User: My target is a bacterial protein tyrosine phosphatase: MKVLILCTGNSCRSQMAHGFLQALAPGYEVFSAGTHPAKEVHPFAVQVMAELQIDISKHQPRSVNQYLLEPWDLVWTVCGDAEENCPLFTGQVGKQIHLGFADPARFSGTPEEVLQGFRQVRDEIGSVCNRLINKKEAGCHLD

The starting nanobody, numbered sequentially along its chain, is: QVQLQESGGGLVQPGGSLRLSCAASGTISRIILMGWYRQAPGKERELVASINILGVTKYAESVEGRFTISRDNVKNTLYLQMNSLKPEDTAMYYCRDDFGNSWGQGTQVTVSS

The two are predicted to dock like this:
């Protein structure tokens, strides 16, 4: 199964989802991309994933344009806020889903408070990834 | 919520071995990170070893080389093989689902001559 996970920057949410999905489903081919890719994976995303012993430190944000010409089994858009400019995938895809999360890079506070926000979004992403892998019915609702 | 049940504790002489088991049940979620923790009388609970769903392990320095953590992802079962046991390994040993923040009831390990 070939999966593309999309957001805007490909630095936080889509990278954490990429790490989780590849860990939970090692037989999948998992990729992630953004419409406006950041320079690097966010250090807090690397840190909170390392707390679960999942290493995303070697991941590189990539442009979605690299992936438009090949077919995909699933495209998952992880942008969470209604006002966020979520990408629409216009390439060949078997199924598209939109299951979004708050952008932890927009949280404010002390470094520890922001890091706790990353942990919260990480945990939400991990729970959704687990449900996606464990559920066998395609019509199962996801909150 | 995941329910965790430890077994395999007991009394053993120094230099001996024990194998602890932890069976996980009560949820369809895959358990991303599991660990063994221990608490000796008068001490704080400490991490002994952890293993994630990919098989990536971590060990406390005091047990590295002597203990081996493993897991069976099909059975959702966690194991701790404890070799070359020392009196300072005496503690209540707990299984934990670190991602789900669930604890077992514990199994006692006592190492005395």
């Amino acid at each position: 199964m070939k999966v593309l996970i999309l957001c805007t920057g490909n630095s936080c949410r889509s990278q954490m989802a990429h790490g989780f999905l590849q860990a939970l489903a090692p037989g999948y081919e998992v990729f992630s991309a953004g419409t406006h890719p950041a320079k690097e994976v966010h250090p807090f995303a690397v840190q909170v994933m390392a707390e679960l012993q999942i290493d995303i430190s070697k991941h590189q944000p990539r442009s979605v344009n690299q992936y438009l010409l090949e077919p995909w089994d699933l495209v998952w858009t992880v942008c969470g806020d209604a006002e966020e400019n979520c990408p629409l995938f216009t390439g060949q895809v078997g199924k598209q889903i939109h299951l979004g999360f708050a952008d932890p890079a927009r949280f404010s506070g002390t470094p520890e408070e922001v890091l706790q926000g990353f942990r919260q979004v990480r945990d939400e992403i991990g729970s959704v990834c687990n449900r996606l892998i464990n559920k066998k019915e395609a019509g199962c609702h996801l909150d | 919520q995941v329910q965790l049940q430890e077994s395999g504790g007991g009394l053993v002489q120094p230099g001996g071995s024990l194998r602890l088991s932890c069976a996980a049940s009560g949820t369809i979620s895959r358990i991303i990170l599991m660990g063994w923790y221990r608490q000796a009388p008068g001490k704080e609970r400490e991490l002994v070893a952890s293993i994630n769903i990919l098989g990536v392990t971590k060990y406390a320095e005091s047990v590295e080389g002597r203990f081996t953590i493993s897991r069976d992802n099909v059975k959702n079962t966690l194991y701790l093989q404890m070799n070359s046991l020392k009196p300072e390994d005496t503690a209540m040993y707990y299984c934990r689902d670190d991602f789900g923040n669930s604890w077992g009831q514990g199994t006692q390990v006592t190492v005395s001559s």

How does it sit?

Expert: The binder's CDR1 lies against target helices bearing Phe20, Leu24, Asn130 and Asn134. CDR2 surrounds the target's loop residue Gln53 and reaches its Ala23, while Phe99 in CDR3 covers a partly hydrophobic patch nearby. All structures and outcomes here are model predictions, so experiments could disagree.

User: The backbone of binder Ile28 hydrogen-bonds to target Asn134. What happens to binding with Ile28Ser?

Expert: Predicted binding increases, and this design becomes the template for further replacements. Ser28 only grazes Asn134, so its contacts don't explain the gain. A small polar residue may simply suit this polar edge.

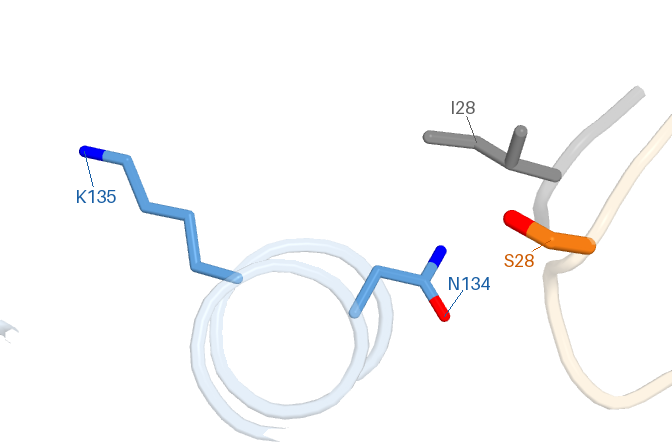
Ile28Ser near target Asn134 and Lys135, with the old side chain gray, the new one orange and target residues blue. Only one of the repeated predictions is pictured each time, with dashes for its possible hydrogen bonds; only those that persist from model to model count as bonds in the text.

User: Binder Ile32 packs against target Phe20 and Leu24, and Ser50 hydrogen-bonds to target Gln53. How does Ile32Tyr with Ser50Gly compare with the template?

Expert: It is predicted to bind far worse, with no reliable pose. Tyrosine may crowd the hydrophobic patch, and glycine lacks serine's hydroxyl. Either could be responsible.

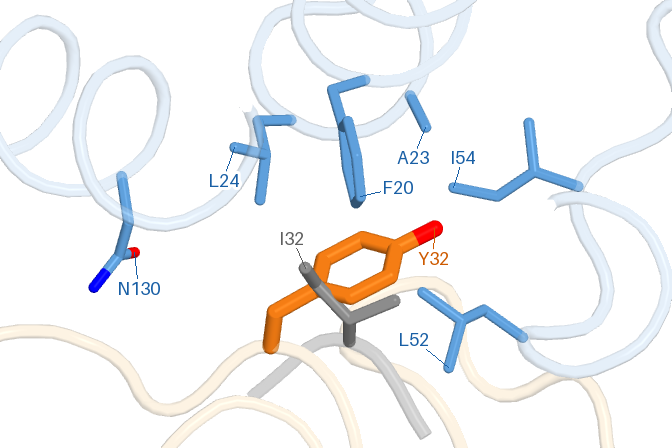
Ile32Tyr among target Phe20, Ala23, Leu24 and Leu52.

User: Binder Leu54 rests on target Ala23. How does Leu54Ile, with Ser50Leu at the Gln53 contact, change affinity?

Expert: It probably lowers it sharply, and no convincing complex emerges. Leucine's side chain cannot hydrogen-bond, and isoleucine may strain the loop, but their effects can't be separated here.

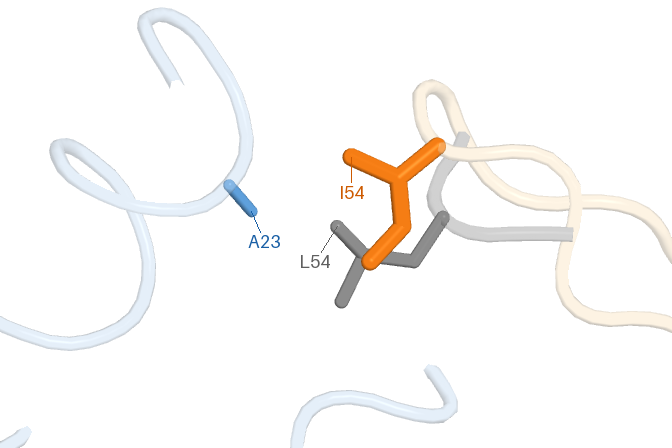
Leu54Ile beside target Ala23.

User: Binder Phe99 touches target Phe20, Leu52, Asp123 and Gly126. Is Phe99Met worth synthesizing for tighter binding?

Expert: Probably not on this template, as predicted binding looks unchanged. Methionine keeps all but Gly126, so a flexible hydrophobic chain seems able to stand in for the ring. Elsewhere, the template's hydrogen bond from Ser29 to target Asn134 disappears.

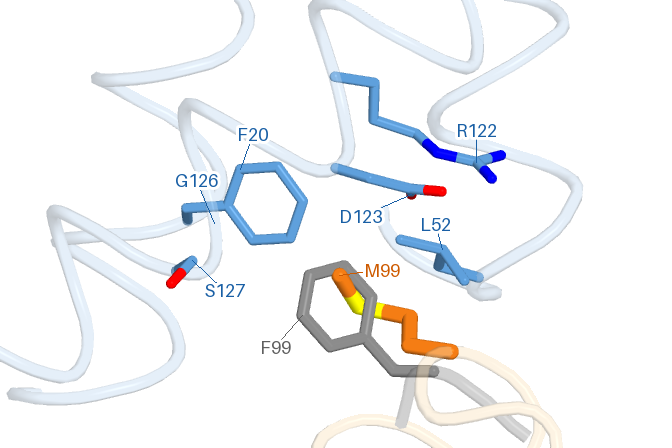
Phe99Met among target Phe20, Leu52, Asp123 and Gly126.

User: Is Leu54Gly, which removes the side chain resting on target Ala23, a tighter or looser binder?

Expert: Neither: computed affinity is about level, so the template stays. Gly54 hardly reaches Ala23, suggesting that leucine's contact is dispensable. Binder Ile53 gains packing on target Leu24 while Ile32 loses it, and Ser29 loses its bond to Asn134.

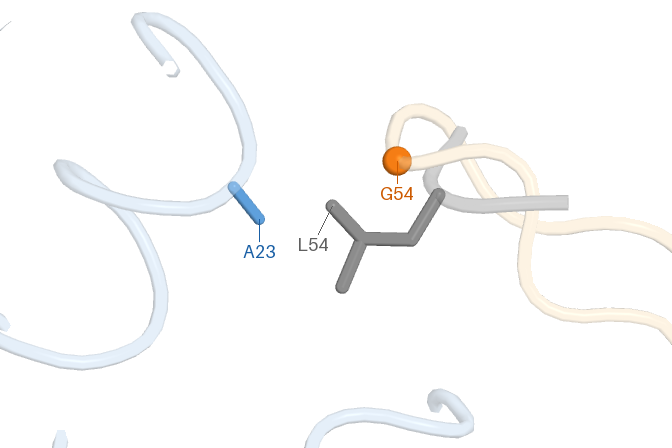
Leu54Gly beside target Ala23.

User: Binder Ile53 and Leu54 both lean on target Ala23. Would Ile53Val with Leu54Gly outcompete the template?

Expert: The predictions say it plausibly would, and it becomes the template. Val53 packs on target Ala23 and Leu24, while Gly54 just brushes Ala23. Binder Ile32 gains target Leu52, and Phe99 loses Gly126. Since glycine alone is neutral, the smaller valine probably helps the loop settle, though it may need glycine beside it.

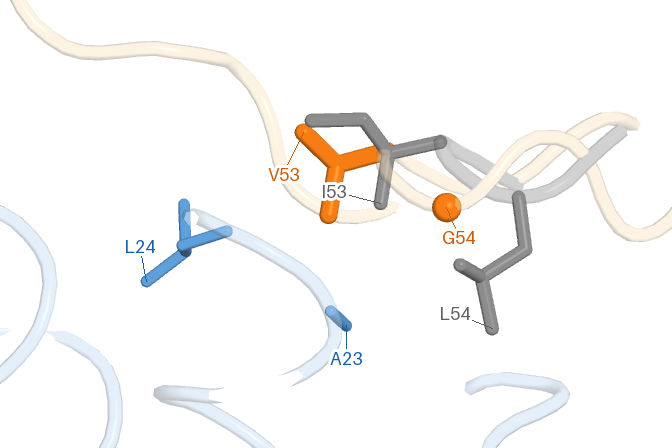
Ile53Val and Leu54Gly against target Ala23 and Leu24.

User: Binder Thr57 scarcely touches target Gln53. What does Thr57Ile do to binding?

Expert: Predicted binding stays put, and we keep threonine. Isoleucine is just as peripheral, so its extra hydrophobic surface presumably has little to cover.

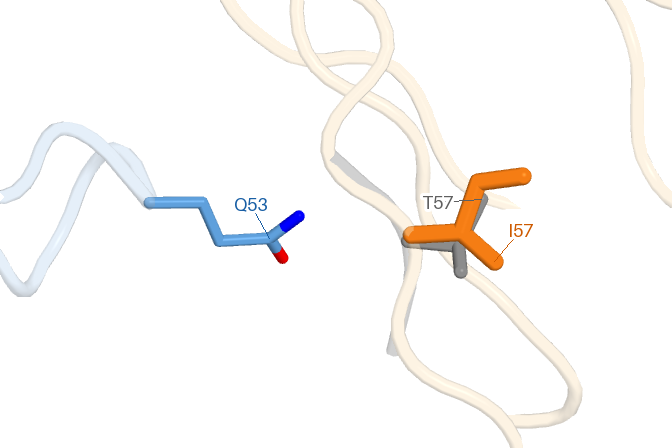
Thr57Ile near target Gln53.

User: Binder Val56 packs on target Gln53 and bonds to it through its backbone. How does Val56Leu compare with the template?

Expert: It binds far worse in the model. The backbone bond survives but the packing goes, and binder Asn52 loses its hydrogen bond to the backbone of target Leu52. The longer leucine apparently fits poorly and disturbs its neighbours.

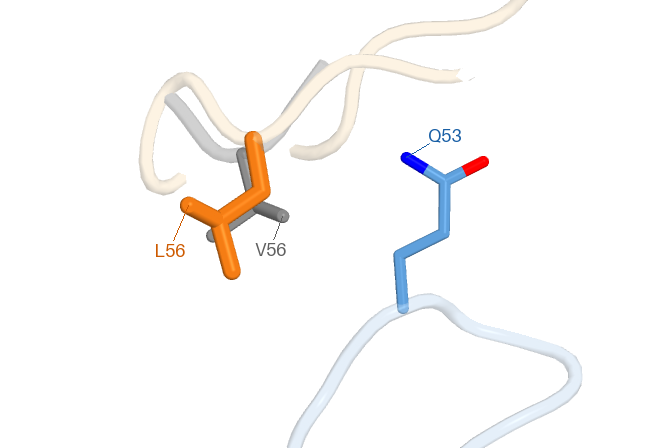
Val56Leu beside target Gln53.

User: How does Val56Trp at that same contact change affinity, alongside Ile51Leu at a binder position that only skims target Gln53?

Expert: Expected affinity falls steeply, and the binder has no dependable placement. Given the leucine result at 56, the bulkier tryptophan is the likelier culprit, though Leu51 may contribute.

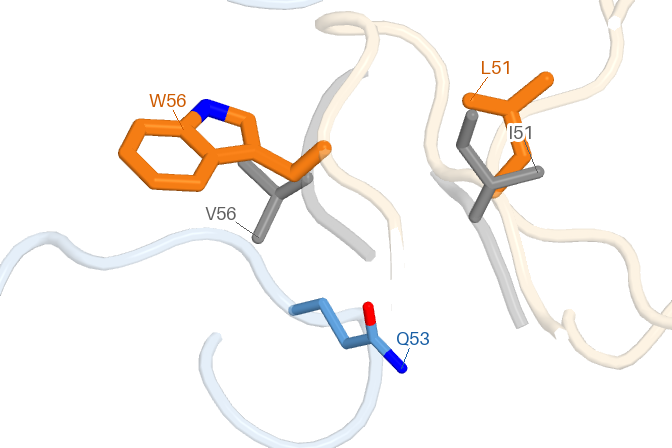
Val56Trp and Ile51Leu around target Gln53.

User: Binder Phe99 now touches target Phe20, Leu52 and Asp123. Is Phe99Ile worth making for tighter binding?

Expert: Probably not, as modelled binding is much the same. Isoleucine keeps only Leu52, while binder Ser29 gains contact with target Asn130. Hydrophobic cover on Leu52 may be most of what this position needs.

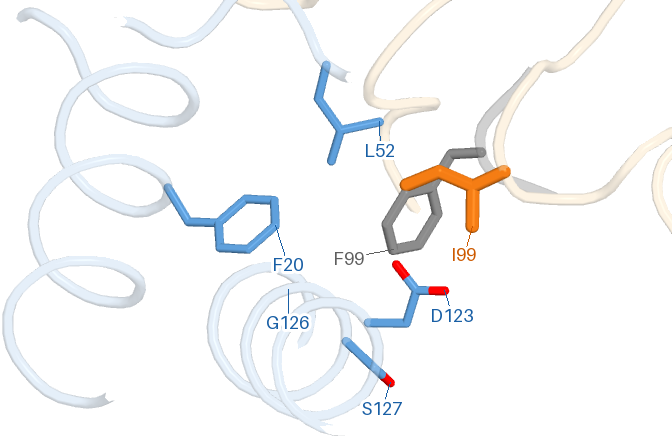
Phe99Ile facing target Phe20, Leu52 and Asp123.

User: Binder Asn52 hydrogen-bonds to the backbone of target Leu52 and Gln53, and packs on Gln53, Ser50's partner. Is Ser50Leu with Asn52Tyr tighter or looser?

Expert: Much looser by prediction, without a credible pose. Both replacements put bulk where small polar groups hold the target loop, which probably disrupts those hydrogen bonds.

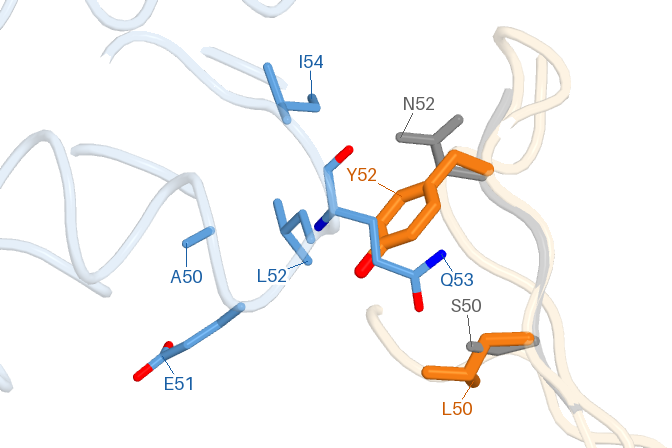
Asn52Tyr and Ser50Leu, overlaid on the earlier design's pose, beside target Glu51, Leu52 and Gln53.

User: Binder Gly54 barely meets target Ala23, and Phe99 covers target Phe20, Leu52 and Asp123. Would Gly54Asp with Phe99Gln outcompete the template?

Expert: No, it is predicted to lose badly, and its position on the target is uncertain. Glutamine may be too polar for Leu52 and Phe20, or aspartate's charge may be unwelcome beside Ala23.

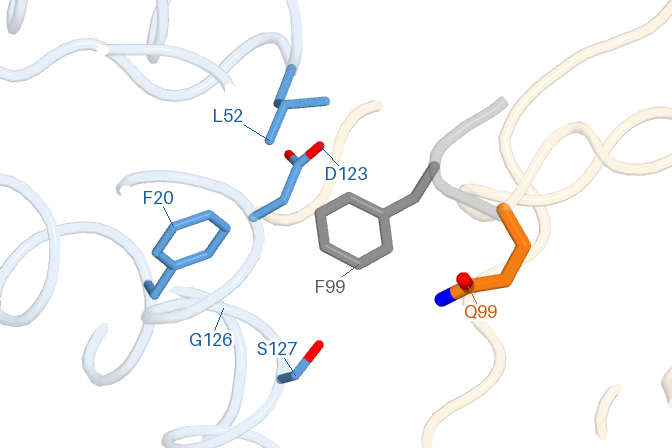
Phe99Gln, overlaid on the earlier design's pose, near target Phe20, Leu52 and Asp123.

User: What happens if Phe99Met replaces that ring on the present template, which carries Val53 and Gly54?

Expert: Predicted binding increases, making this the new template. Met99 packs on target Leu52 and Asp123 but leaves Phe20. Binder Ser28 gains a backbone hydrogen bond to target Asn134, and Ser29 contacts Asn130. The same replacement is neutral on the earlier template, so the altered CDR2 may let methionine and CDR1 seat better together.

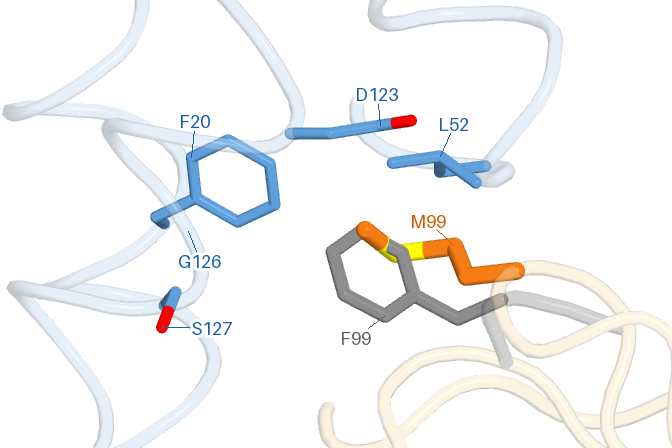
Phe99Met among target Phe20, Leu52 and Asp123.

User: Binder Leu33 packs on target Leu52 and Gln53, and Ser50 bonds to Gln53. How does Leu33Tyr with Ser50Leu compare with the template?

Expert: Its predicted binding is far worse, and the model can't place it with confidence. Two larger side chains may crowd Gln53. Every design lacking Ser50 fares badly, but each carries a second replacement, so serine's importance remains an inference.

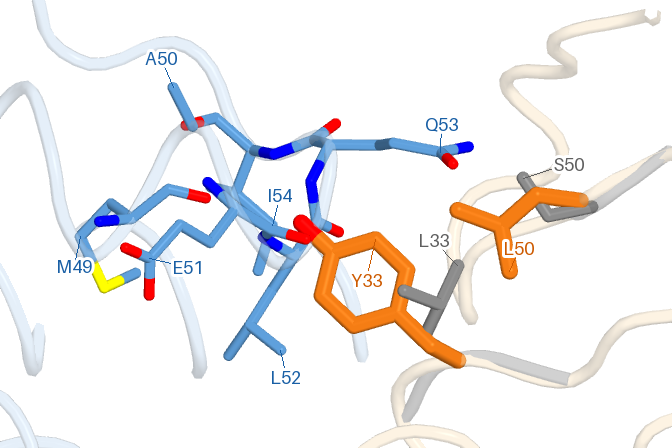
Leu33Tyr and Ser50Leu, overlaid on the earlier design's pose, beside target Glu51, Leu52 and Gln53.

User: How does Gly54Ile, where the binder only grazes target Ala23, change affinity?

Expert: It probably lowers it greatly. Ile54 does pack on Ala23, and the hydrogen bond to target Asn134 shifts from binder Ser28 to Ser29, which hardly explains such a drop. Leucine is tolerated here on an earlier template, so isoleucine's branching next to the backbone may be straining the turn.

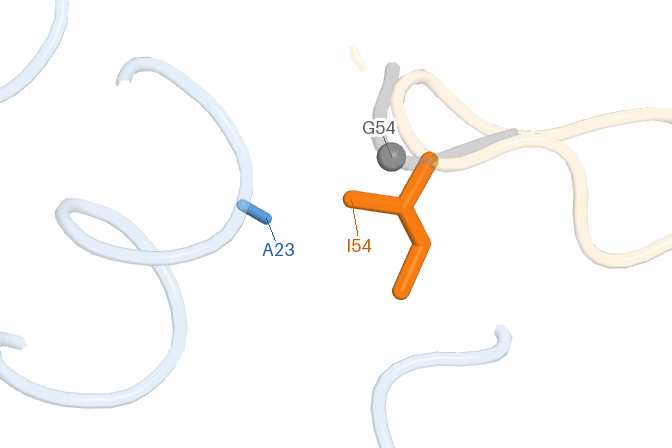
Gly54Ile beside target Ala23.

User: Binder Asn52 bonds to the backbone of target Leu52 and Gln53. Is Asn52Trp worth synthesizing?

Expert: No, it is expected to bind far worse, and no trustworthy pose appears. As a lone replacement, it shows that this position is sensitive by itself. A large ring probably can neither fit here nor reproduce the amide's hydrogen bonds.

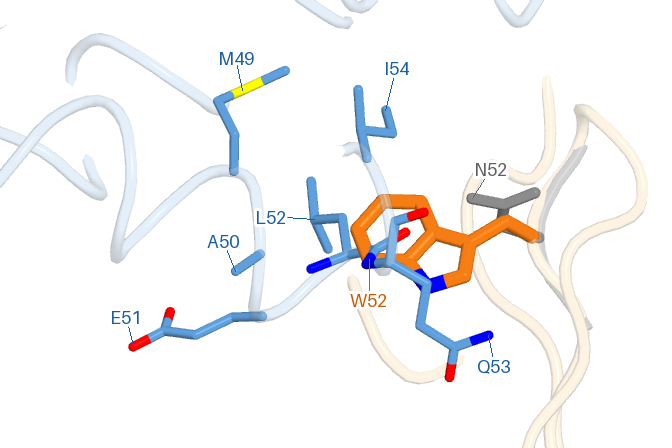
Asn52Trp, overlaid on the earlier design's pose, beside target Glu51, Leu52 and Gln53.

User: Which design comes out best overall?

Expert: The one carrying Ile28Ser, Ile53Val, Leu54Gly and Phe99Met. It has a confidently modelled interface and is predicted to bind far better than the start.

Its sequence is: QVQLQESGGGLVQPGGSLRLSCAASGTSSRIILMGWYRQAPGKERELVASINVGGVTKYAESVEGRFTISRDNVKNTLYLQMNSLKPEDTAMYYCRDDMGNSWGQGTQVTVSS

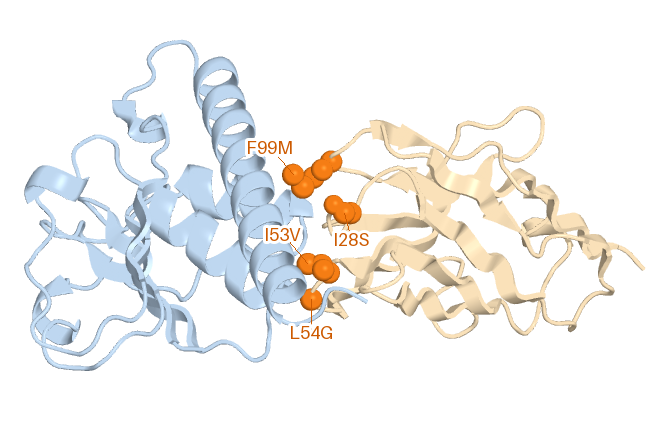
The final complex, with the target pale blue, the binder pale orange and side chains that differ from the start as orange spheres.

User: What does this target want from a binder?

Expert: The predictions favor a close fit around target Gln53 and its neighbouring backbone: small hydrogen-bonding side chains at binder Ser50 and Asn52, flanked by Leu33 and a compact Val56.

On the target's hydrophobic surface, they favor moderately sized nonpolar residues. Binder Ile32 covers Phe20, Leu24 and Leu52, Val53 covers Ala23 and Leu24, and Met99 lies against Leu52 and Asp123, where phenylalanine and isoleucine are also tolerated. Glycine suits binder position 54, and position 57 seems to matter little.

At the polar edge, the favored binder has Ser28 bonding through its backbone to target Asn134 and Ser29 touching Asn130. Its Arg30, never varied, hydrogen-bonds to target Leu24 and Asn130 and forms a salt bridge with Glu137.

The clearest things to avoid in the binder are a bulky ring at 52, leucine at 56 and isoleucine at 54. Losing Ser50, putting tyrosine at 32 or 33, and adding polarity at 54 or 99 also look unfavorable, though that evidence comes only from paired replacements.